The target was small ribosomal subunit protein uS17 from Lachnospira eligens, or possibly one domain of it. The site lay across its β-strands, where a nanobody met it through the CDR1 and CDR3 loops. All structures and binding changes came from a computational model that assessed predicted interfaces, and none was measured.

Target sequence: MEERNLRKTRTGKVISNKMDKTIVVAVQDNVKHPLYNKIVKRTYKLKAHDENNECLIGDVVKVMETRPLSKDKRWRLVEIISRAK

Starting nanobody, numbered sequentially rather than by an antibody scheme: QVQLVETGGGLVQAGGSLRLSCATSGFIIRYLNNGWYRQAPGKERELVASISEDGRINYADSVKGRFTISRDNAKNTISLEMNSLKPDDTAVYYCNISAPSFLGINNWGQGTQVTVSS

The two are predicted to dock like this:
């Protein structure tokens, strides 16, 4: 019984909380452009589990990778880092 | 509701010390960039000291060895210990909480005046 050390975390902004116990989180990271060897920004979306429906749109949250909870939901809420409102 | 409140400013003689404190609410500051900036009359606001979200600490060259930034994650406070103060340190000091611009976090306190007399 070890090893949550291998689970990935991400920080992002909640862009939807319309589904029960589910938030959509926008995440931006930097990736090296394969052709020009320059850093570019990439934005993508994650679905995460929010057991208590605590998140509001605009909140900045930390999410952690988990086993698939549904087809597209592989993350869970860890903390709300900052409230939008 | 987010809030940042600076305290600890005042008038001090050159060579003296002050400790500034920034009380924050609405943030988990250990995940964010924490900083102290200052602005003297007629000058642009400049970085004094920062703790980045990964824990790296940076100081402006003009304050290295004299100022120490710290944070208390349990109390959500950011502090600036200022020693060997000089008249050139006279400014309004602001605390700041920020993250990469995509996240939309960039919040400032109201500022606290520090005046160092010769």
């Amino acid at each position: 019984m070890e090893e949550r050390n291998l689970r990935k975390t991400r920080t992002g902004k909640v862009i939807s909380n319309k589904m029960d116990k589910t938030i959509v989180v926008a995440v931006q990271d930097n990736v090296k452009h394969p052709l020009y060897n320059k850093i570019v920004k990439r934005t993508y979306k994650l679905k995460a589990h929010d057991e208590n429906n605590e998140c509001l749109i605009g909140d900045v949250v930390k999410v952690m990778e988990t086993r698939p909870l549904s087809k597209d939901k592989r993350w869970r809420l860890v903390e709300i880092i900052s409230r939008a409102k | 509701q987010v809030q940042l409140v600076e305290t600890g400013g005042g008038l001090v003689q050159a060579g003296g010390s002050l400790r500034l404190s920034c009380a924050t609410s609405g943030f988990i500051i250990r995940y964010l960039n924490n900083g102290w900036y200052r602005q003297a009359p007629g000058k642009e606001r400049e970085l004094v000291a920062s703790i980045s979200e990964d824990g790296r600490i940076n100081y402006a060259d003009s304050v290295k060895g004299r100022f120490t930034i710290s944070r208390d994650n349990a109390k959500n406070t950011i502090s600036l210990e200022m020693n060997s103060l000089k008249p050139d340190d006279t400014a309004v000091y602001y605390c700041n909480i920020s993250a990469p611009s995509f996240l939309g976090i960039n919040n400032w306190g109201q500022g606290t005046q520090v005046t160092v007399s010769s």

In round 1, the predicted effect of L103A on binding was strongly unfavorable. Leu103, in the binder's CDR3, had rested against the target's Thr11, Gly12 and Val60, and with alanine the model found no reliable pose. A methyl group was probably too small to cover this patch.

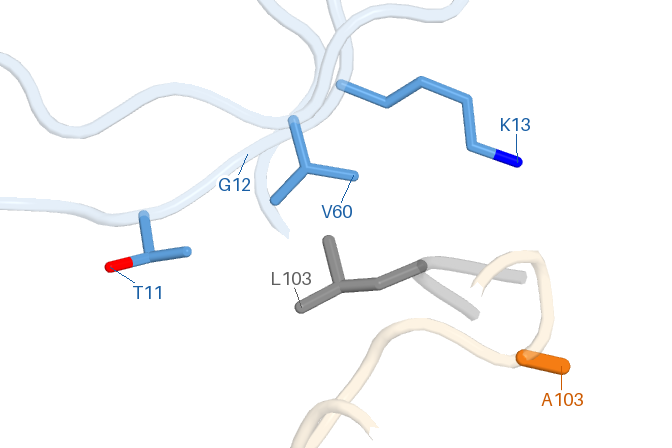
L103A overlaid on the earlier pose near target Thr11, Gly12 and Val60, with the old side chain gray, the new one orange and target residues blue. Each close-up shows one of several predicted models, with close polar atoms joined by dashes; the discussion ignores those that don't recur across predictions.

L32Q, in round 2, greatly weakened predicted binding. The binder's Leu32, in CDR1, had lain against the target's Ile81, whereas the glutamine variant could not be placed with confidence. A polar amide was presumably a poor partner for that hydrocarbon side chain.

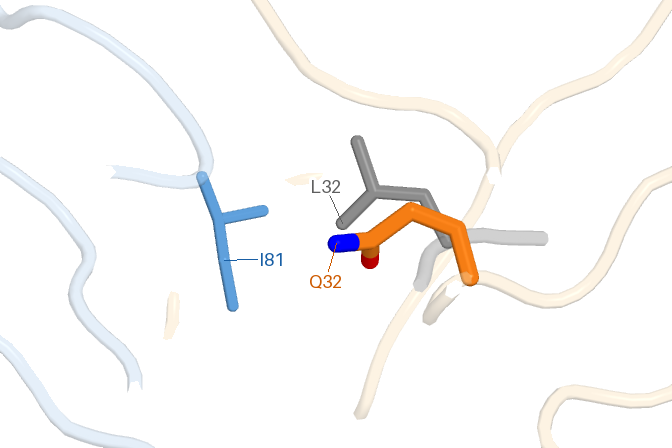
L32Q beside target Ile81.

With F102L introduced in round 3, computed affinity fell. Phe102 in CDR3 had made a backbone hydrogen bond to the target's Lys13 and covered its Ala26, Val27, Gln28 and Thr43. Leucine kept the bond but lost Ala26 and Thr43, suggesting that the ring's breadth mattered. The binder's Ile105 also left target Ser82.

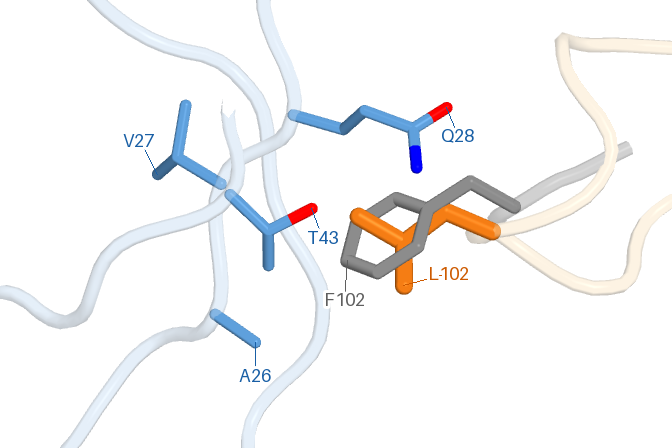
F102L with target Ala26, Val27, Gln28 and Thr43.

The round 4 variant, L32M with L103D, seemed in the model to bind far less strongly than the incumbent, still the starting design. No dependable pose remained. Aspartate put a charge where leucine had met the target's Val60, a plausible cost, but it could not be separated from methionine's effect beside target Ile81.

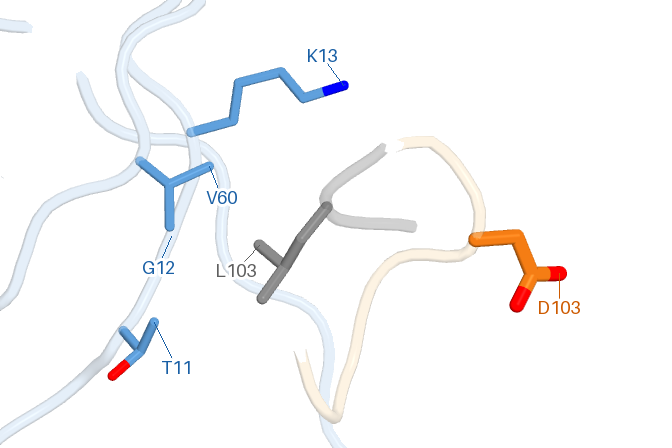
L103D overlaid on the earlier pose near target Thr11, Gly12 and Val60.

With Y31E and F102S in round 5, predicted binding came out much weaker than for the incumbent. The binder's Tyr31, in CDR1, had touched the target's Lys62, Glu79 and Ile81 and hydrogen-bonded to Glu79. The variant, stripped of both aromatic rings, had no credible pose. Repulsion between the new glutamate and Glu79 may have added to the loss.

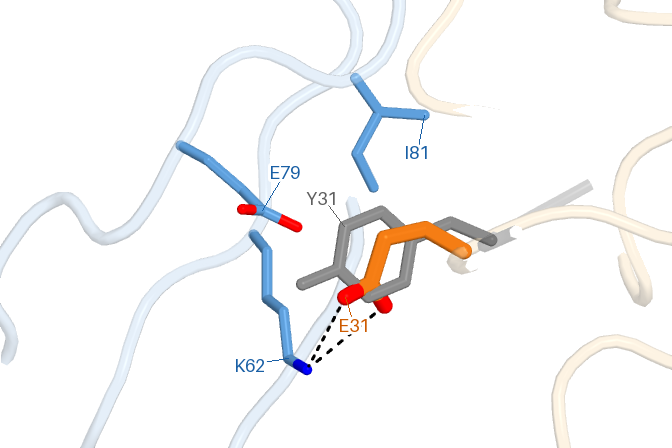
Y31E with target Lys62, Glu79 and Ile81.

In round 6, I28V and Y31W together helped predicted binding, and the pair was carried forward. In CDR1, valine preserved isoleucine's packing and its backbone-to-backbone hydrogen bond with the target's Ile81. Tryptophan kept the hydrogen bond to target Glu79 and lay against Lys62 and Ile81, though packing on Glu79 lapsed, as did binder Ile105's contact with target Ser82. The broader indole may have fitted better, but neither substitution was tested alone.

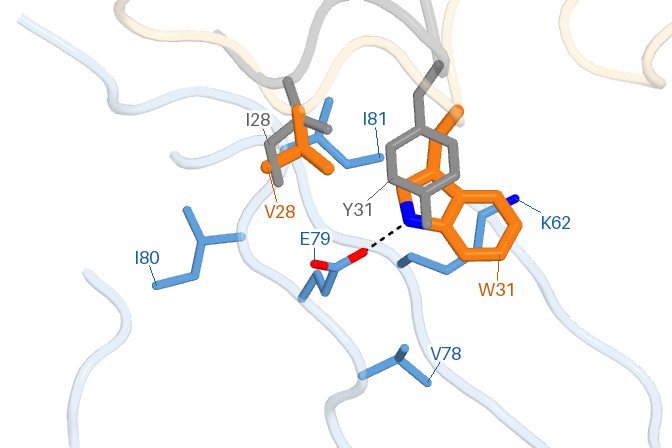
I28V and Y31W with target Lys62, Glu79 and Ile81.

The computed effect of G26E with L32N, in round 7, was highly unfavorable. The binder's Gly26, in CDR1, had only grazed the target's Ile81, Ser82 and Arg83, and the variant had no trustworthy pose. Polar asparagine in place of Leu32 echoed round 2, although losing glycine's flexibility could also have mattered.

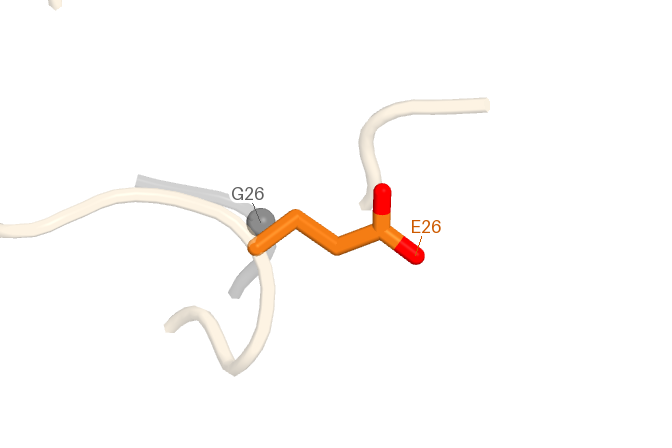
G26E, with no target residue near enough to draw.

L32Y, in round 8, sharply weakened modelled binding. Leucine's contact with the target's Ile81 gave way to an uncertain pose. Tyrosine offered ample nonpolar surface, so this position probably depended on size and shape as well.

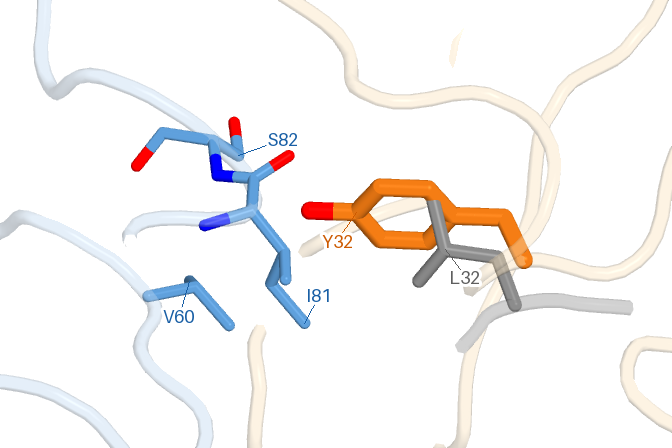
L32Y with target Val60, Ile81 and Ser82.

With F27N and W31A introduced in round 9, predicted affinity fell steeply. Phe27 in CDR1 had been only brushing the target's Ile81 and Ser82, while Trp31 had engaged its Lys62, Glu79 and Ile81. The variant could not be reliably placed. Removing the indole looked the likelier cause, though the pairing left this unresolved.

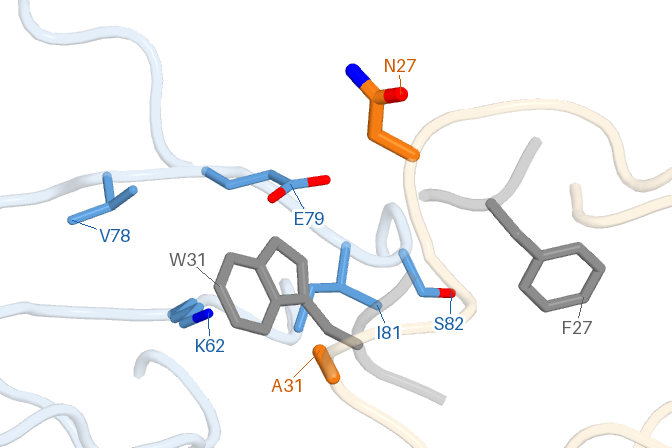
F27N and W31A with target Lys62, Glu79, Ile81 and Ser82.

The L103Y variant of round 10 appeared in the model to bind more strongly than the incumbent, and replaced it. Tyrosine retained leucine's packing on the target's Thr11, Gly12 and Val60 and added hydrogen bonds to the backbone of Thr11 and Gln28. The binder's Ile105 also regained target Ser82. A ring tipped with a hydroxyl apparently suited a patch that mixed nonpolar surface with accessible backbone.

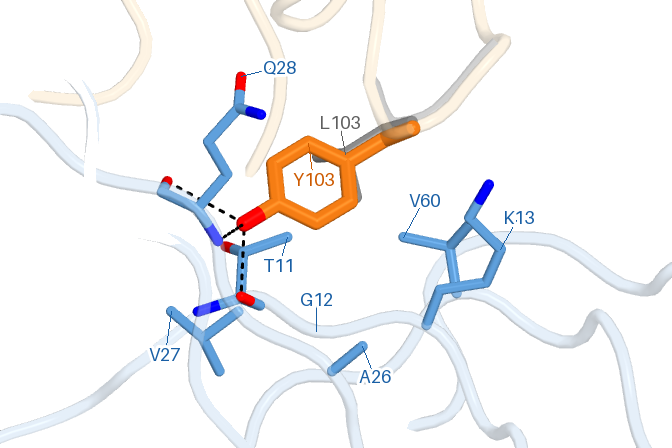
L103Y with target Thr11, Gly12, Gln28 and Val60.

With F102Y in round 11, computed binding came out far weaker than for the incumbent. Phenylalanine's packing and backbone bond gave way to glancing contact with the target's Lys13, Ala26 and Gln28. The binder's Tyr103 lost its bond to Gln28, and Ile105 left target Ser82. CDR3 seemed to have loosened in this model, which did not establish that the hydroxyl could never fit.

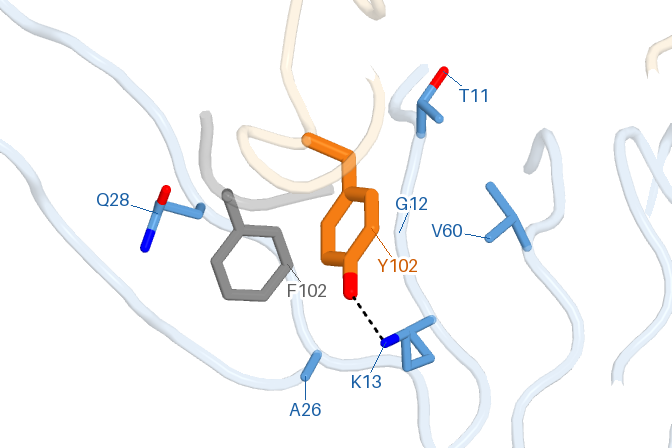
F102Y near target Lys13, Ala26 and Gln28, with the old binder overlaid on the new pose.

In round 12, F102Q with I105L severely hindered predicted binding. No convincing pose survived. Glutamine removed the ring that had spanned the target's Ala26 to Gln28 and Thr43, while leucine reshaped a CDR3 side chain that had met target Val60 and Ser82. Either could have contributed.

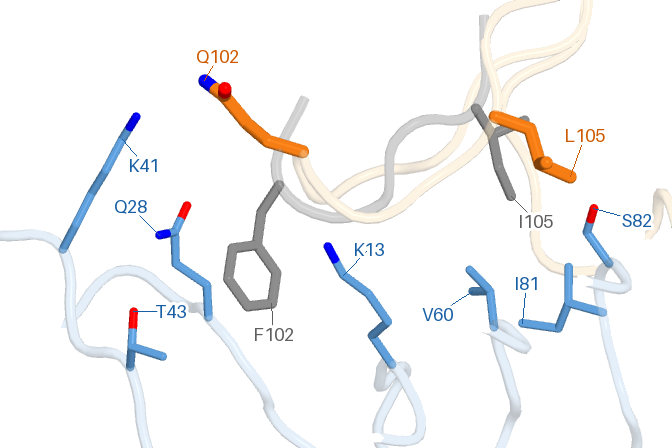
F102Q and I105L overlaid on the earlier pose near target Gln28, Thr43, Val60 and Ser82.

The predicted effect of R30Y, in round 13, was essentially null, and the incumbent stayed. Arg30 in CDR1 had formed a salt bridge with the target's Glu79, whereas tyrosine made no lasting contact, and binder Phe27 came off target Ser82. The salt bridge apparently added little, as is common where water competes for the charges.

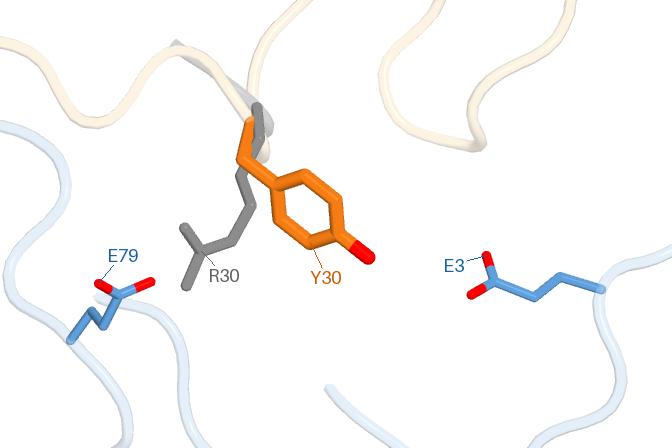
R30Y with target Glu3 and Glu79.

Y103I, in round 14, weakened computed binding. Isoleucine still covered the target's Thr11, Gly12 and Val60 but lost the hydrogen bonds to the Thr11 and Gln28 backbone, supporting the inference that they gave tyrosine its advantage. The binder's Val28 and Trp31 gained packing on target Glu79, while Ile105 lost target Ser82.

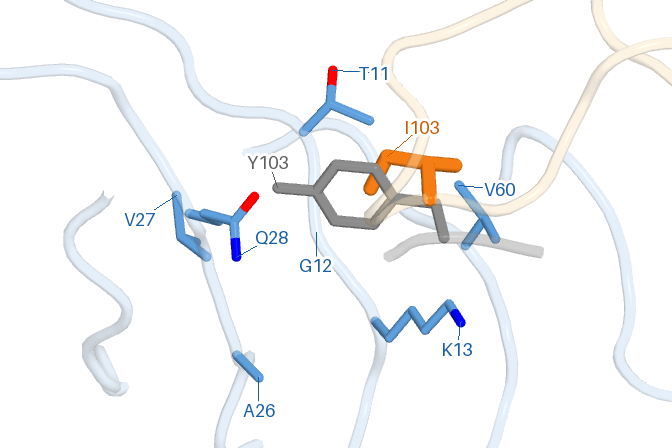
Y103I with target Thr11, Gly12, Gln28 and Val60.

With F27L introduced in round 15, predicted affinity rose, and the variant became the incumbent. Leucine rested on the target's Ser82 just as phenylalanine had, so the contacts did not explain the gain.

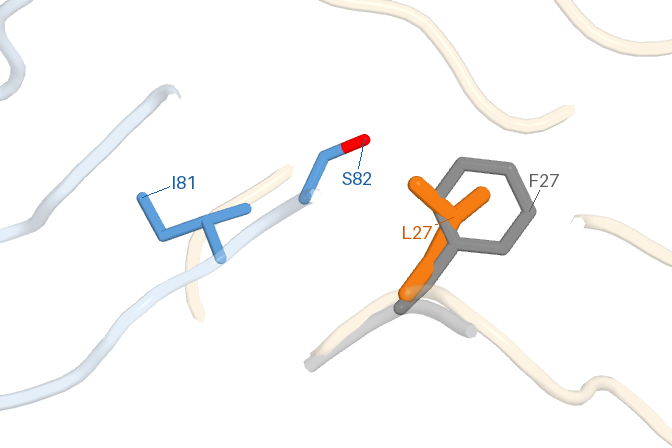
F27L with target Ile81 and Ser82.

The L32G variant of round 16 seemed, by prediction, to bind much less strongly than the incumbent. Glycine left no side chain to meet the target's Ile81, and the pose became unreliable. With smaller, larger and more polar replacements all faring badly, leucine appeared to be a close fit.

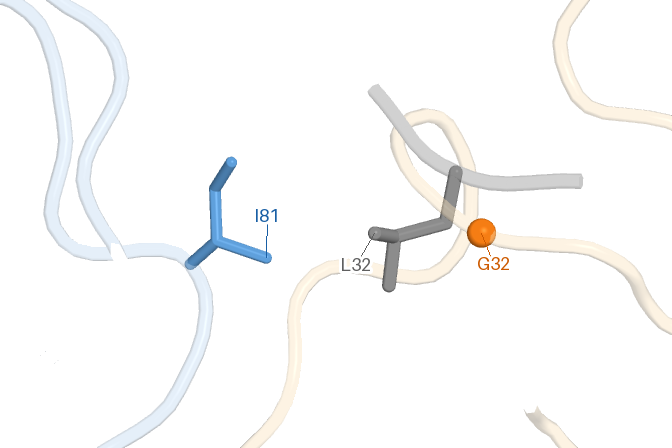
L32G beside target Ile81.

With F102Y in round 17, now on the Leu27 background, modelled binding came out about equal to the incumbent's, and phenylalanine was retained. Tyrosine kept the backbone bond to the target's Lys13 and lay against Lys13, Ala26 and Gln28, giving up Val27 and Thr43. The contacts did not reveal why CDR3 stayed seated here but not in round 11. Tyrosine was tolerable at best.

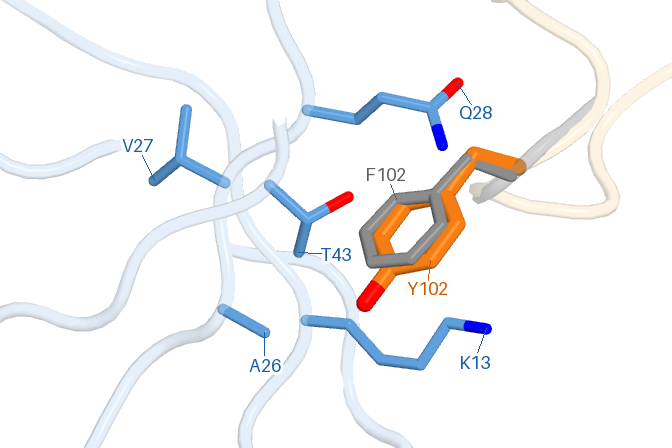
F102Y with target Lys13, Ala26, Val27, Gln28 and Thr43.

In round 18, E53D was neutral for predicted binding and was not adopted. Neither glutamate nor aspartate at this CDR2 position held a persistent contact with the target, so shortening the side chain presumably disturbed little.

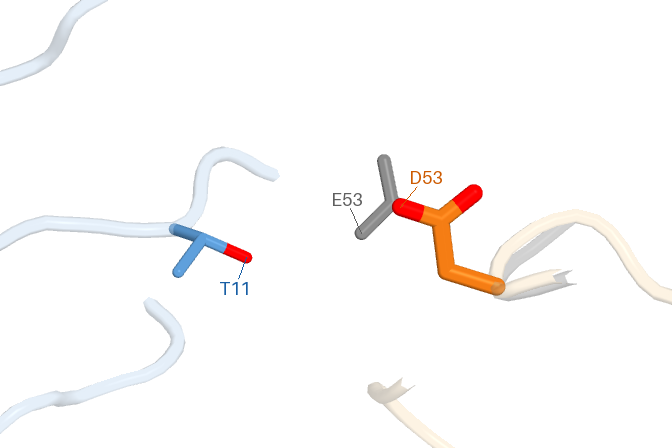
E53D with target Thr11.

The best design overall was that of round 15, carrying F27L, I28V, Y31W and L103Y. It had a confidently modelled interface and was predicted to bind far better than the start.

Final sequence: QVQLVETGGGLVQAGGSLRLSCATSGLVIRWLNNGWYRQAPGKERELVASISEDGRINYADSVKGRFTISRDNAKNTISLEMNSLKPDDTAVYYCNISAPSFYGINNWGQGTQVTVSS

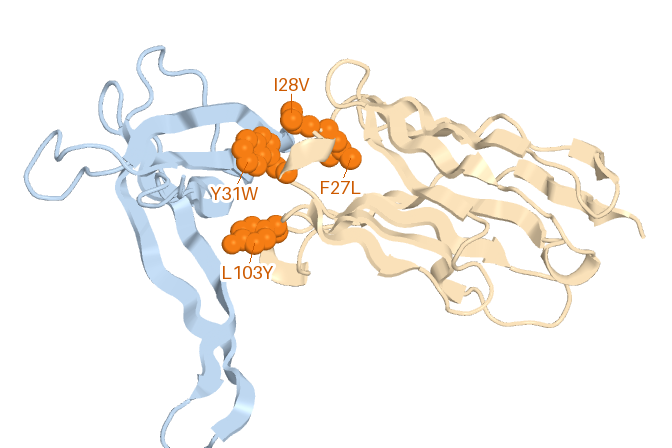
The final complex, with the target pale blue, the binder pale orange and side chains differing from the start as orange spheres.

Overall, the predictions favored a binder that gripped the target's strands with hydrophobic side chains and backbone hydrogen bonds. In CDR3, they favored phenylalanine at 102, spread over the target's Ala26 to Gln28 and Thr43, and tyrosine at 103, covering target Thr11, Gly12 and Val60 while bonding to the backbone. Binder Ile105 stayed against target Val60 and Ser82 but was never varied alone.

In CDR1, the interface centered on the target's Ile81. The predictions favored leucine at binder positions 27 and 32, along with the pairing of Val28, bonded backbone to backbone, and Trp31, an aromatic donor to target Glu79. The binder's Arg30 salt bridge appeared dispensable, and position 53 offered no evident gain. The changes to avoid were replacing Leu32, shrinking residue 103 or removing its hydroxyl, and giving up the ring at 102 or, on the evidence of paired substitutions only, at 31.